# Mutating an antibody Fv against a GntR family regulator

The target was a GntR family transcriptional regulator from Actinomycetes, and the binder was an antibody Fv.

Target sequence: MIDYRIDRGSGVPAYVQIIEQTERALRMGTLRVGDKLPTAREVVAATAINPNTVLRAYRDLEQAGLVELRRGLGTFVTRSLARPGSEDDSPLRQEVTGWVARARTAGLERADVLALVTAVLDAHDNEQDSGIPGDRDRKKEEDA

Starting Fv: VH: EVQLVESGGGLVQPGGSLRLSCAASGFTLSNYQIHWVRQAPGKGLEWVGLIIPRDGDTIYDPKFQDRATISADNSKNTAYLQMNSLRAEDTAVYYCAREKSNRLDYWGQGTLVTVSS VL: DIQMTQSPSSLSASVGDRVTITCRASRDIYDELNWYQQKPGKAPKVLIYYADKLEEGVPSRFSGSGSGTDYTLTISSLQPEDFATYYCLQTLDIPLTFGQGTKVEIK

Co-folded model of the target and the binder:
């Protein structure tokens, strides 16, 4: 069962953090079709967040077609986002694990690693376009 | 229209118990979270706990966990708060309130519980 | 628990005055903040949710602002029916916690 963790210092709303952690687990294949999400009570016991926040996240995931609420039974995964090569023991995962270790040794912190990967992805996307679209790679702010 | 009505308050002795009712009309209870909030005379508001009536899950302020039980009967469209081992400091007006989109949008009129020997 | 501290505890104001009430959380609550109005002998009534969203039917003279740990309720031009006690409520973490209240009295 997925174990949600809420970073209250991140500036990201808690329901968005739940959505992002769920999507990450779906992409990594650790959360599979038919798996049950924790109940609002179970998430509250682990994180102390308002159960309405959990239920909001689950409704958004259901609207995205990733899960289904079954009254009295819980919320269940209905679609995978997993790709070949993103599984736990895949060669690409092993390469990234090694790269992260080297990046840390070189003094890169989490924010540096994320910025670098984003920049490389953006450069790759621009090579597939005939022009440079400008400053479209801005971080999203939290909802107000 | 949307309405919540609390009942079951009154005078009780220390150590006693009370069961408060929150009767809902104008909406289906199981579609909303129901909260219990209390207010001692001349004091501010204090959250007691909530129920998600769809599945019966309850969550409490830890200081009430051992002596409060929130429940719901969806066929009667009614939520309940059972308080045991009552003390003088539990003297308060007890409100139930409906949550919609992260706010308590409808409240009952409250029912007074007085704990006195 | 997240502690909510309101300021001031009470204030006196005249009809037409601009009134500002502040609420400070003991940690960042990410705009998970409501404002409630309570008149004597009555249940509270929600005015503002998600820090700055006006509840339907609430007059536009009420507004909310702020972020992080510091939030403000503003009444732009005080009316006779606005003399009441105001509470903030954080809705991020269990237990939900109210501020101690701000009593707005006629001068």
């Amino acid at each position: 069962m997925i174990d949600y963790r809420i970073d209250r210092g991140s500036g990201v709303p808690a329901y968005v953090q739940i959505i992002e952690q769920t999507e990450r687990a779906l992409r990594m294949g650790t959360l599979r079709v038919g798996d049950k999400l924790p109940t609002a009570r179970e998430v509250v016991a682990a994180t102390a967040i308002n159960p309405n926040t959990v239920l909001r996240a689950y409704r958004d995931l259901e609207q995205a077609g990733l899960v289904e609420l079954r009254r009295g039974l819980g919320t269940f995964v209905t679609r995978s986002l997993a790709r070949p090569g993103s599984e736990d023991d895949s060669p690409l995962r092993q390469e990234v694990t090694g790269w992260v270790a080297r990046a840390r040794t070189a003094g890169l912190e989490r924010a540096d690693v994320l910025a670098l990967v984003t920049a490389v992805l953006d450069a790759h996307d621009n090579e597939q376009d005939s022009g440079i679209p400008g400053d479209r790679d801005r971080k999203k702010e939290e909802d107000a | 229209e949307v309405q919540l009505v609390e009942s079951g308050g009154g005078l009780v002795q220390p150590g006693g118990s009370l069961r408060l009712s929150c009767a809902a009309s104008g909406f289906t209870l199981s579609n909303y979270q129901i909260h219990w909030v209390r207010q001692a005379p001349g004091k501010g508001l204090e959250w007691v706990g909530l129920i998600i009536p769809r599945d019966g899950d309850t969550i409490y302020d830890p200081k009430f966990q051992d002596r409060a039980t929130i429940s719901a009967d969806n066929s009667k469209n009614t939520a309940y708060l059972q308080m045991n081992s009552l003390r003088a400091e539990d003297t308060a007006v007890y409100y139930c309130a409906r949550e919609k989109s992260n706010r308590l949008d409808y409240w009952g009129q409250g029912t007074l519980v007085t704990v006195s020997s | 628990d997240i502690q909510m501290t309101q300021s001031p505890s009470s204030l006196s104001a005249s009809v037409g005055d601009r009134v500002t009430i502040t609420c400070r959380a003991s940690r960042d609550i990410y705009d998970e903040l409501n404002w409630y109005q309570q008149k004597p002998g009555k249940a509270p009534k929600v005015l503002i949710y998600y820090a700055d969203k006006l509840e339907e039917g609430v007059p536009s003279r009420f507004s909310g602002s702020g972020s992080g740990t510091d939030y403000t309720l503003t009444i732009s031009s005080l009316q006779p029916e606005d003399f009441a006690t105001y509470y903030c409520l954080q809705t991020l973490d269990i237990p939900l916690t109210f501020g101690q209240g701000t009593k707005v009295e006629i001068k």

HC and LC mark the binder's heavy and light chains, each numbered sequentially. Every structure and binding outcome here was computed, not measured.

The site centered on a target loop, Ala48 to Asn50, and the helix beginning at Pro51 and Asn52. LC CDR3 hydrogen-bonded to this loop through its backbone, while the HC packed against target Arg41, Val44 and Pro51. Target Arg8, in another loop, met LC Tyr30 and Asp93. Each design was compared with its parent, the best design up to that point.

## 1. LC Leu92

Our calculations indicated that phenylalanine in place of LC Leu92 strongly disfavored complex formation. This CDR3 leucine had formed a backbone-to-backbone hydrogen bond with target Asn50. The mutant could not be placed reliably on the target, perhaps because the rigid ring disturbed that close approach. The parent was retained.

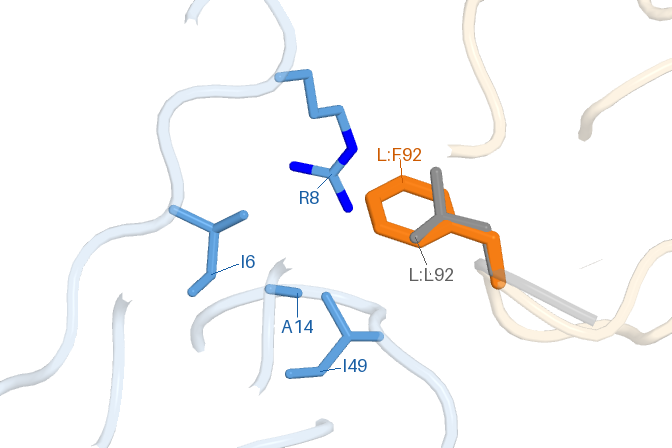
Phenylalanine (orange) in place of LC Leu92 (gray), with target Ile6, Arg8, Ala14 and Ile49 (blue). Each close-up shows one of several predicted models, with close polar atoms joined by dashes; the text counts only contacts that most of the models share.

## 2. HC Leu50, HC Arg54 and LC Leu92

The design with tyrosine in place of HC Leu50, isoleucine in place of HC Arg54 and alanine in place of LC Leu92 was predicted to grip the target less tightly. In HC CDR2, Leu50 had packed against target Pro51, and Arg54 had grazed target Leu69 and Arg71. No dependable complex emerged, and no single mutation could be blamed. All were discarded.

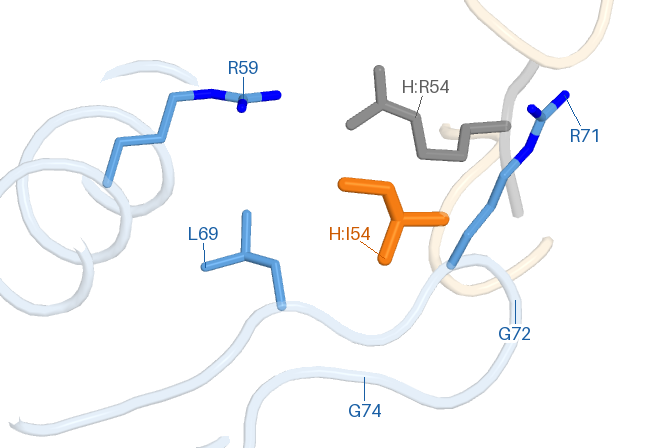
Isoleucine in place of HC Arg54, with target Arg59, Leu69 and Arg71.

## 3. LC Asp52

Scored against the target, leucine in place of LC Asp52 gave essentially no change in predicted affinity. Neither residue made a lasting contact from this CDR2 position, so the hydrophobic side chain probably had nothing to bury itself against. Aspartate stayed.

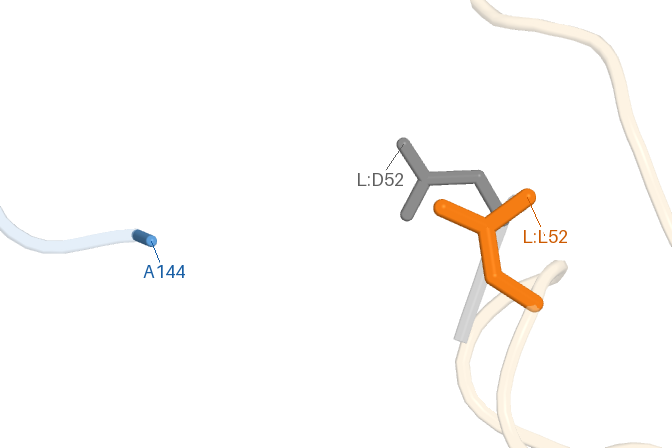
Leucine in place of LC Asp52, with target Ala144.

## 4. LC Asp93

Put simply, glutamate in place of LC Asp93 made the modelled binder stick more tightly. The CDR3 aspartate had formed a salt bridge with target Arg8. Glutamate kept the bridge and also packed against the arginine, presumably helped by its extra methylene group. This design became the parent.

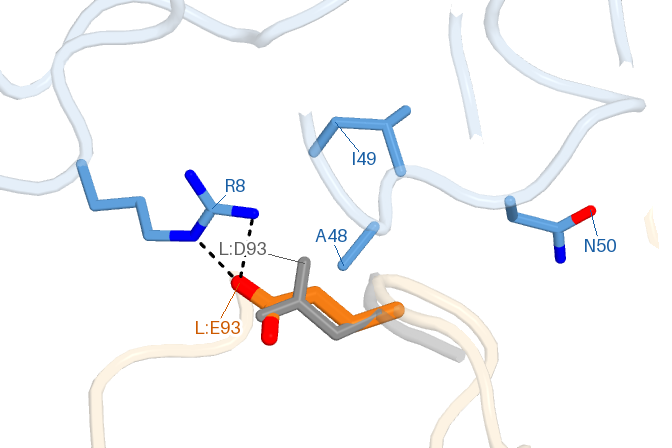
Glutamate in place of LC Asp93, with target Arg8, Ile49 and Asn50.

## 5. LC Tyr49

With lysine in place of LC Tyr49, one would have expected binding about as tight as the parent's. Neither side chain held a steady target contact from this framework position. Neighboring LC Tyr50 lost its hydrogen bond to target Arg56, which suggested that this bond contributed little. The mutation was dropped.

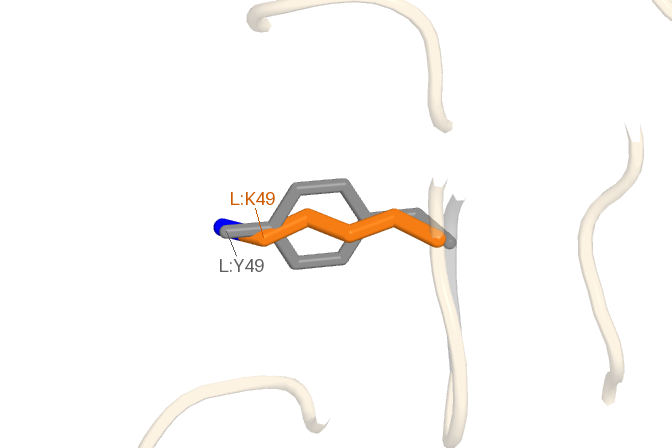
Lysine in place of LC Tyr49, with no target residue near enough to draw.

## 6. HC Gln33, LC Thr91 and LC Leu96

Engineered into the parent, tyrosine in place of HC Gln33, glutamine in place of LC Thr91 and asparagine in place of LC Leu96 greatly loosened predicted binding. Gln33, in CDR1, had brushed target Pro51, Asn52 and Leu55. In CDR3, the Thr91 backbone had hydrogen-bonded to target Asn50, which Leu96 lightly touched. The mutant's position was uncertain; together, the changes may have upset the fit at the center of the site. None was kept.

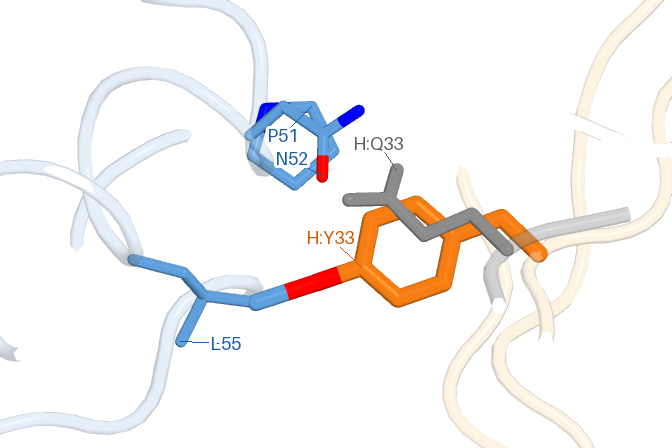
Tyrosine in place of HC Gln33, with target Pro51, Asn52 and Leu55.

## 7. HC Asn31, LC Glu32 and LC Ile94

Calculations indicated that threonine in place of HC Asn31, glutamine in place of LC Glu32 and threonine in place of LC Ile94 strongly disfavored the complex. Of the CDR1 residues, Asn31 had no stable contact and Glu32 only grazed target Thr53. Ile94, in CDR3, had packed against target Val44, Asn50 and Pro51, with a backbone hydrogen bond to target Ala48. A smaller, polar residue there was a plausible cause, but it was not tested alone and no reliable pose was found. The parent stood.

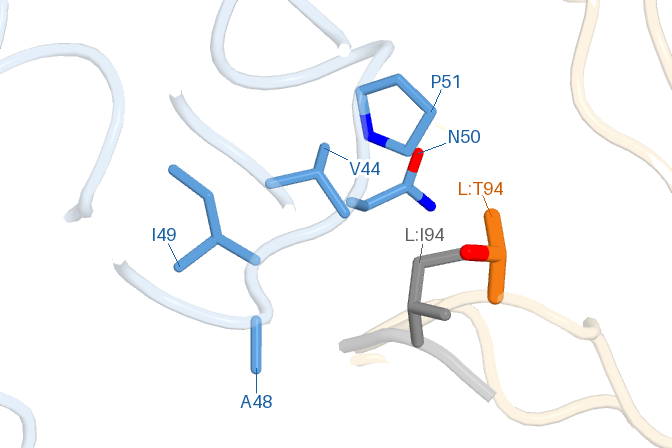
Threonine in place of LC Ile94, with target Val44, Ala48, Asn50 and Pro51.

## 8. HC Asn102

The Fv with glutamine in place of HC Asn102 was predicted to grip about as tightly as its parent. The CDR3 asparagine had scarcely reached target Asn50 and Asn52. The longer glutamine hydrogen-bonded to target Asn50 and Thr53 and packed against Asn52. These contacts brought no clear benefit, possibly because they replaced bonds to water, and the mutation was not adopted here.

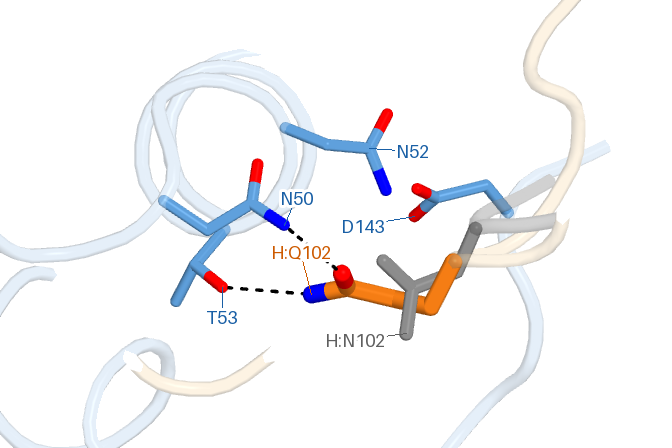
Glutamine in place of HC Asn102, with target Asn50, Asn52 and Thr53.

## 9. HC Arg54, HC Asn102 and LC Glu93

Scored together, asparagine in place of HC Arg54, glutamine in place of HC Asn102 and aspartate in place of LC Glu93 gave a gain in predicted affinity. Arg54 had pressed against target Arg71, pairing like charges, whereas the neutral asparagine hydrogen-bonded to it. Gln102 bonded to target Thr53, and the restored Asp93 kept the Arg8 salt bridge without the extra packing. HC Gln33 also gained packing against target Pro51 and hydrogen bonds to Asn50 and the Asn52 backbone.

Relief of charge repulsion was a reasonable explanation, since Gln102 alone had been neutral and glutamate had earlier outperformed aspartate, but Asn54 was never isolated. All three mutations entered the new parent.

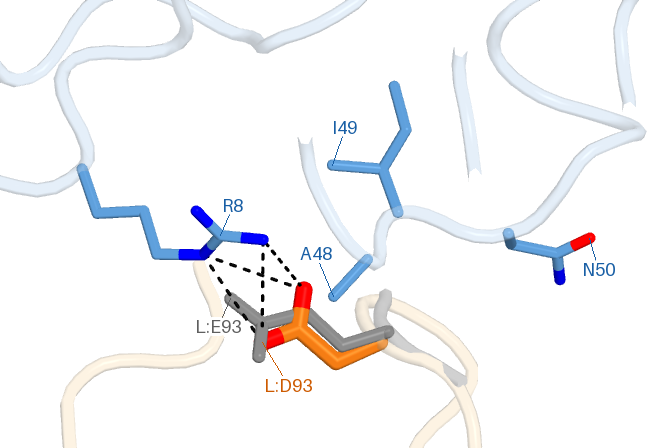
Aspartate in place of LC Glu93, with target Arg8, Ile49 and Asn50.

## 10. HC Pro53, HC Thr58 and LC Leu92

In short, leucine in place of HC Pro53, arginine in place of HC Thr58 and proline in place of LC Leu92 made the modelled binder stick far less tightly. In HC CDR2, position 53 lost its packing against target Leu55, while position 58 still only skimmed target Arg41. Pro92 kept the backbone bond to target Asn50. HC Gln33 exchanged its recently gained contacts for a hydrogen bond to target Asn52. Because proline restricts the backbone, removing one and adding another may have reshaped both loops, though the effects could not be separated. The set was rejected.

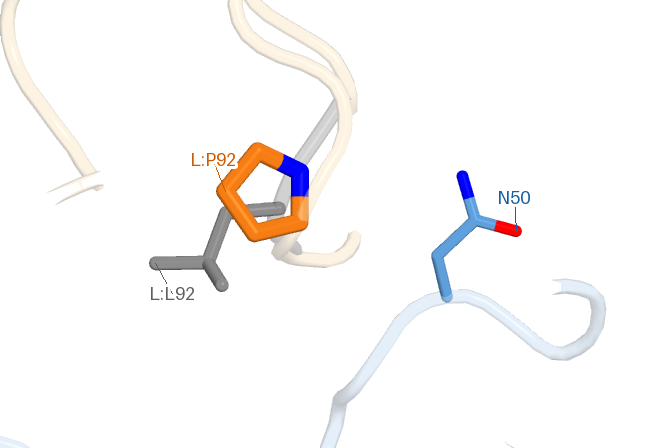
Proline in place of LC Leu92, with target Asn50.

## 11. LC Asp93

With lysine in place of LC Asp93, one would have expected much weaker binding than the parent's. Both acidic residues had formed a salt bridge with target Arg8, so a positive charge probably turned attraction into repulsion, although the modelled complex was too uncertain to show this. Aspartate remained.

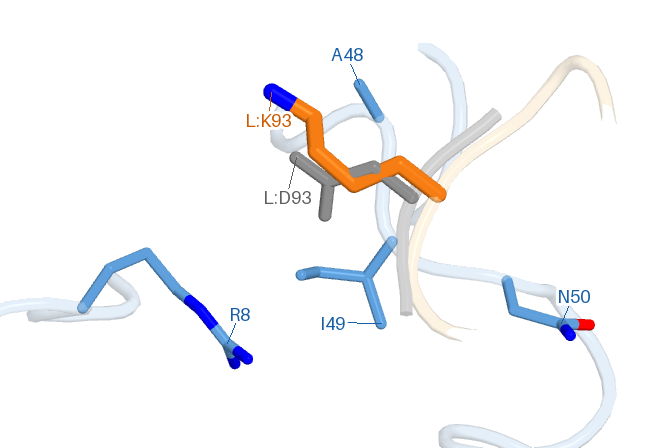
Lysine in place of LC Asp93, with target Arg8, Ile49 and Asn50.

## 12. LC Ile94

Introduced into the parent, tyrosine in place of LC Ile94 sharply loosened predicted binding. Isoleucine had packed against target Asn50 and Pro51 while its backbone bonded to Ala48. The mutant found no convincing pose, perhaps because the phenolic ring was too bulky for this space. Isoleucine was retained.

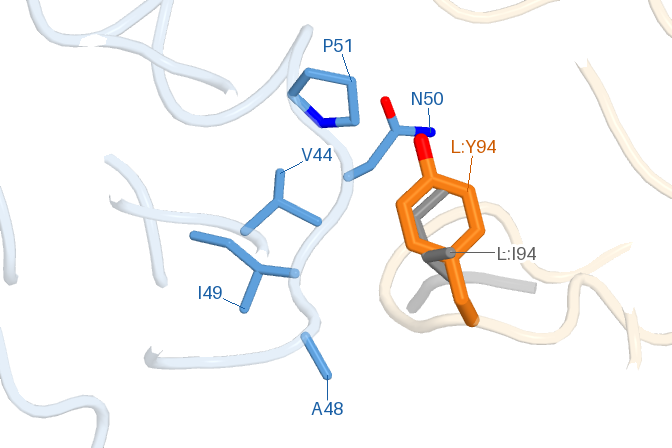
Tyrosine in place of LC Ile94, with target Val44, Ala48, Asn50 and Pro51.

## 13. LC Tyr30

Our calculations indicated that leucine in place of LC Tyr30 strongly favored complex formation. The CDR1 tyrosine had packed against target Arg8 and Gly11 and hydrogen-bonded to the Arg8 backbone. Leucine gave up that bond, kept the packing and added target Ala14. LC Asp28 and Leu92 now packed against Arg8 too. The smaller side chain seemingly allowed a closer fit that outweighed the lost bond. This design became the parent.

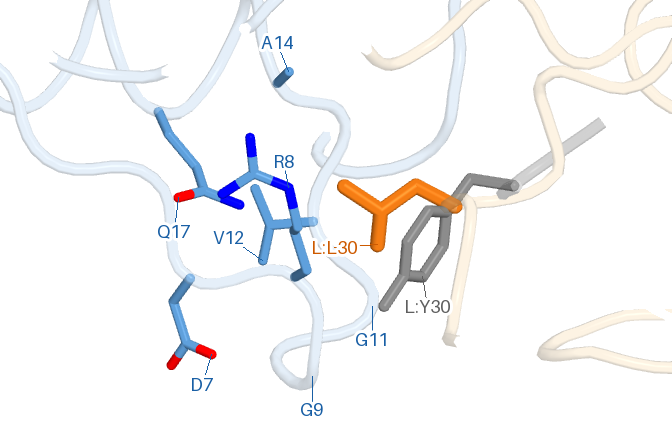
Leucine in place of LC Tyr30, with target Arg8, Gly11 and Ala14.

## 14. HC Ser101, LC Tyr49 and LC Ile94

The form with arginine in place of HC Ser101, asparagine in place of LC Tyr49 and leucine in place of LC Ile94 was predicted to grip about as tightly as the parent. Position 101, in CDR3, remained marginal to the interface, and position 49 stayed out of contact. Leu94 preserved the Ala48 backbone bond and the packing against target Asn50 and Pro51, but not Val44. HC Gln102 gained a backbone bond to target Asn52, while HC Ile59 lost its packing against Pro51. A similar aliphatic residue thus appeared tolerable at 94, at least in this combination. The parent was unchanged.

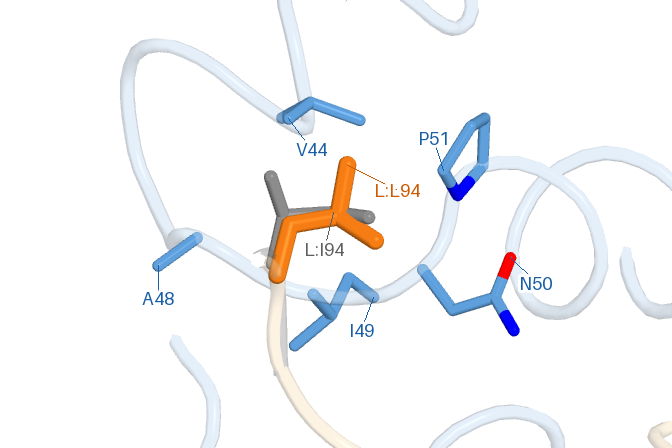
Leucine in place of LC Ile94, with target Val44, Ala48, Asn50 and Pro51.

## 15. HC Leu50

Scored against the target, lysine in place of HC Leu50 gave a large loss in predicted affinity. Lysine still packed against target Pro51 and added a hydrogen bond to Asn50, and LC Leu92 gained packing against target Ile49. However, HC Gln33 lost its contacts with target Asn50, Pro51 and the Asn52 backbone, forming a different bond to Asn52 instead. Burying a charge and disturbing Gln33 probably cost more than the new contacts repaid. Leucine stayed.

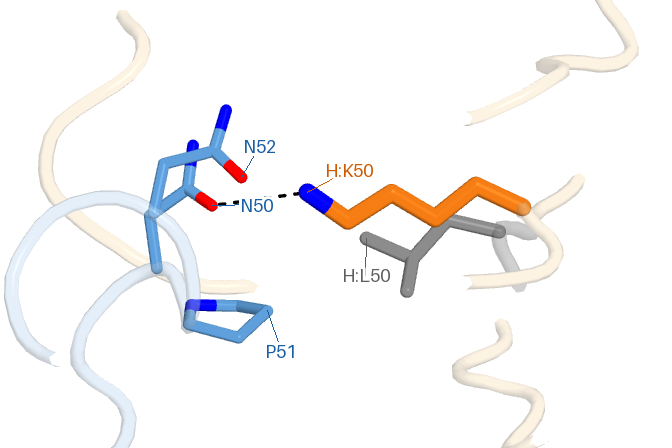
Lysine in place of HC Leu50, with target Asn50, Pro51 and Asn52.

## The final design

Design 13 was the best overall, with a confidently modelled interface and much stronger predicted binding than the starting Fv. It carried asparagine in place of HC Arg54, glutamine in place of HC Asn102 and leucine in place of LC Tyr30.

Final Fv: VH: EVQLVESGGGLVQPGGSLRLSCAASGFTLSNYQIHWVRQAPGKGLEWVGLIIPNDGDTIYDPKFQDRATISADNSKNTAYLQMNSLRAEDTAVYYCAREKSQRLDYWGQGTLVTVSS VL: DIQMTQSPSSLSASVGDRVTITCRASRDILDELNWYQQKPGKAPKVLIYYADKLEEGVPSRFSGSGSGTDYTLTISSLQPEDFATYYCLQTLDIPLTFGQGTKVEIK

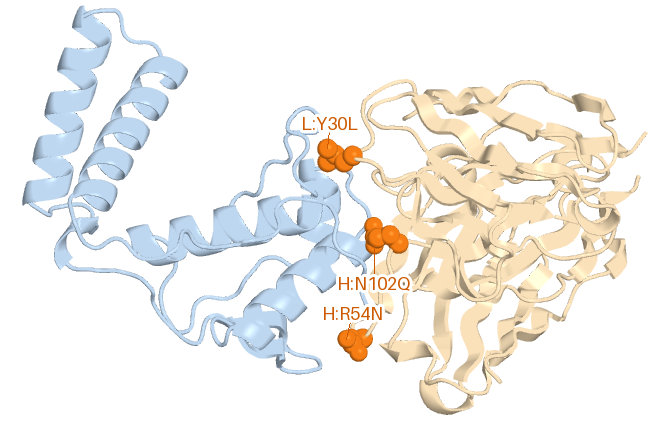
The final complex, with the target pale blue, the binder pale orange and side chains that differ from the start as orange spheres.

## What the target asks of a binder

At the center, the predictions favored an LC CDR3 whose backbone at 91, 92 and 94 bonded to target Asn50 and Ala48. Aliphatic side chains suited LC 92, LC 94 and HC 50. Polar HC Gln33, Glu99 and Gln102 met target Asn50, Asn52 and Thr53, although extra hydrogen bonds did not guarantee a gain.

Around target Arg8, the predictions favored an acidic residue at LC 93 and leucine over tyrosine at LC 30. More tentatively, they favored a neutral polar residue at HC 54, opposite target Arg71. Changes at LC 49 and 52 offered little. The choices to avoid were aromatic rings at LC 92 and 94 and positive charge at LC 93 or HC 50.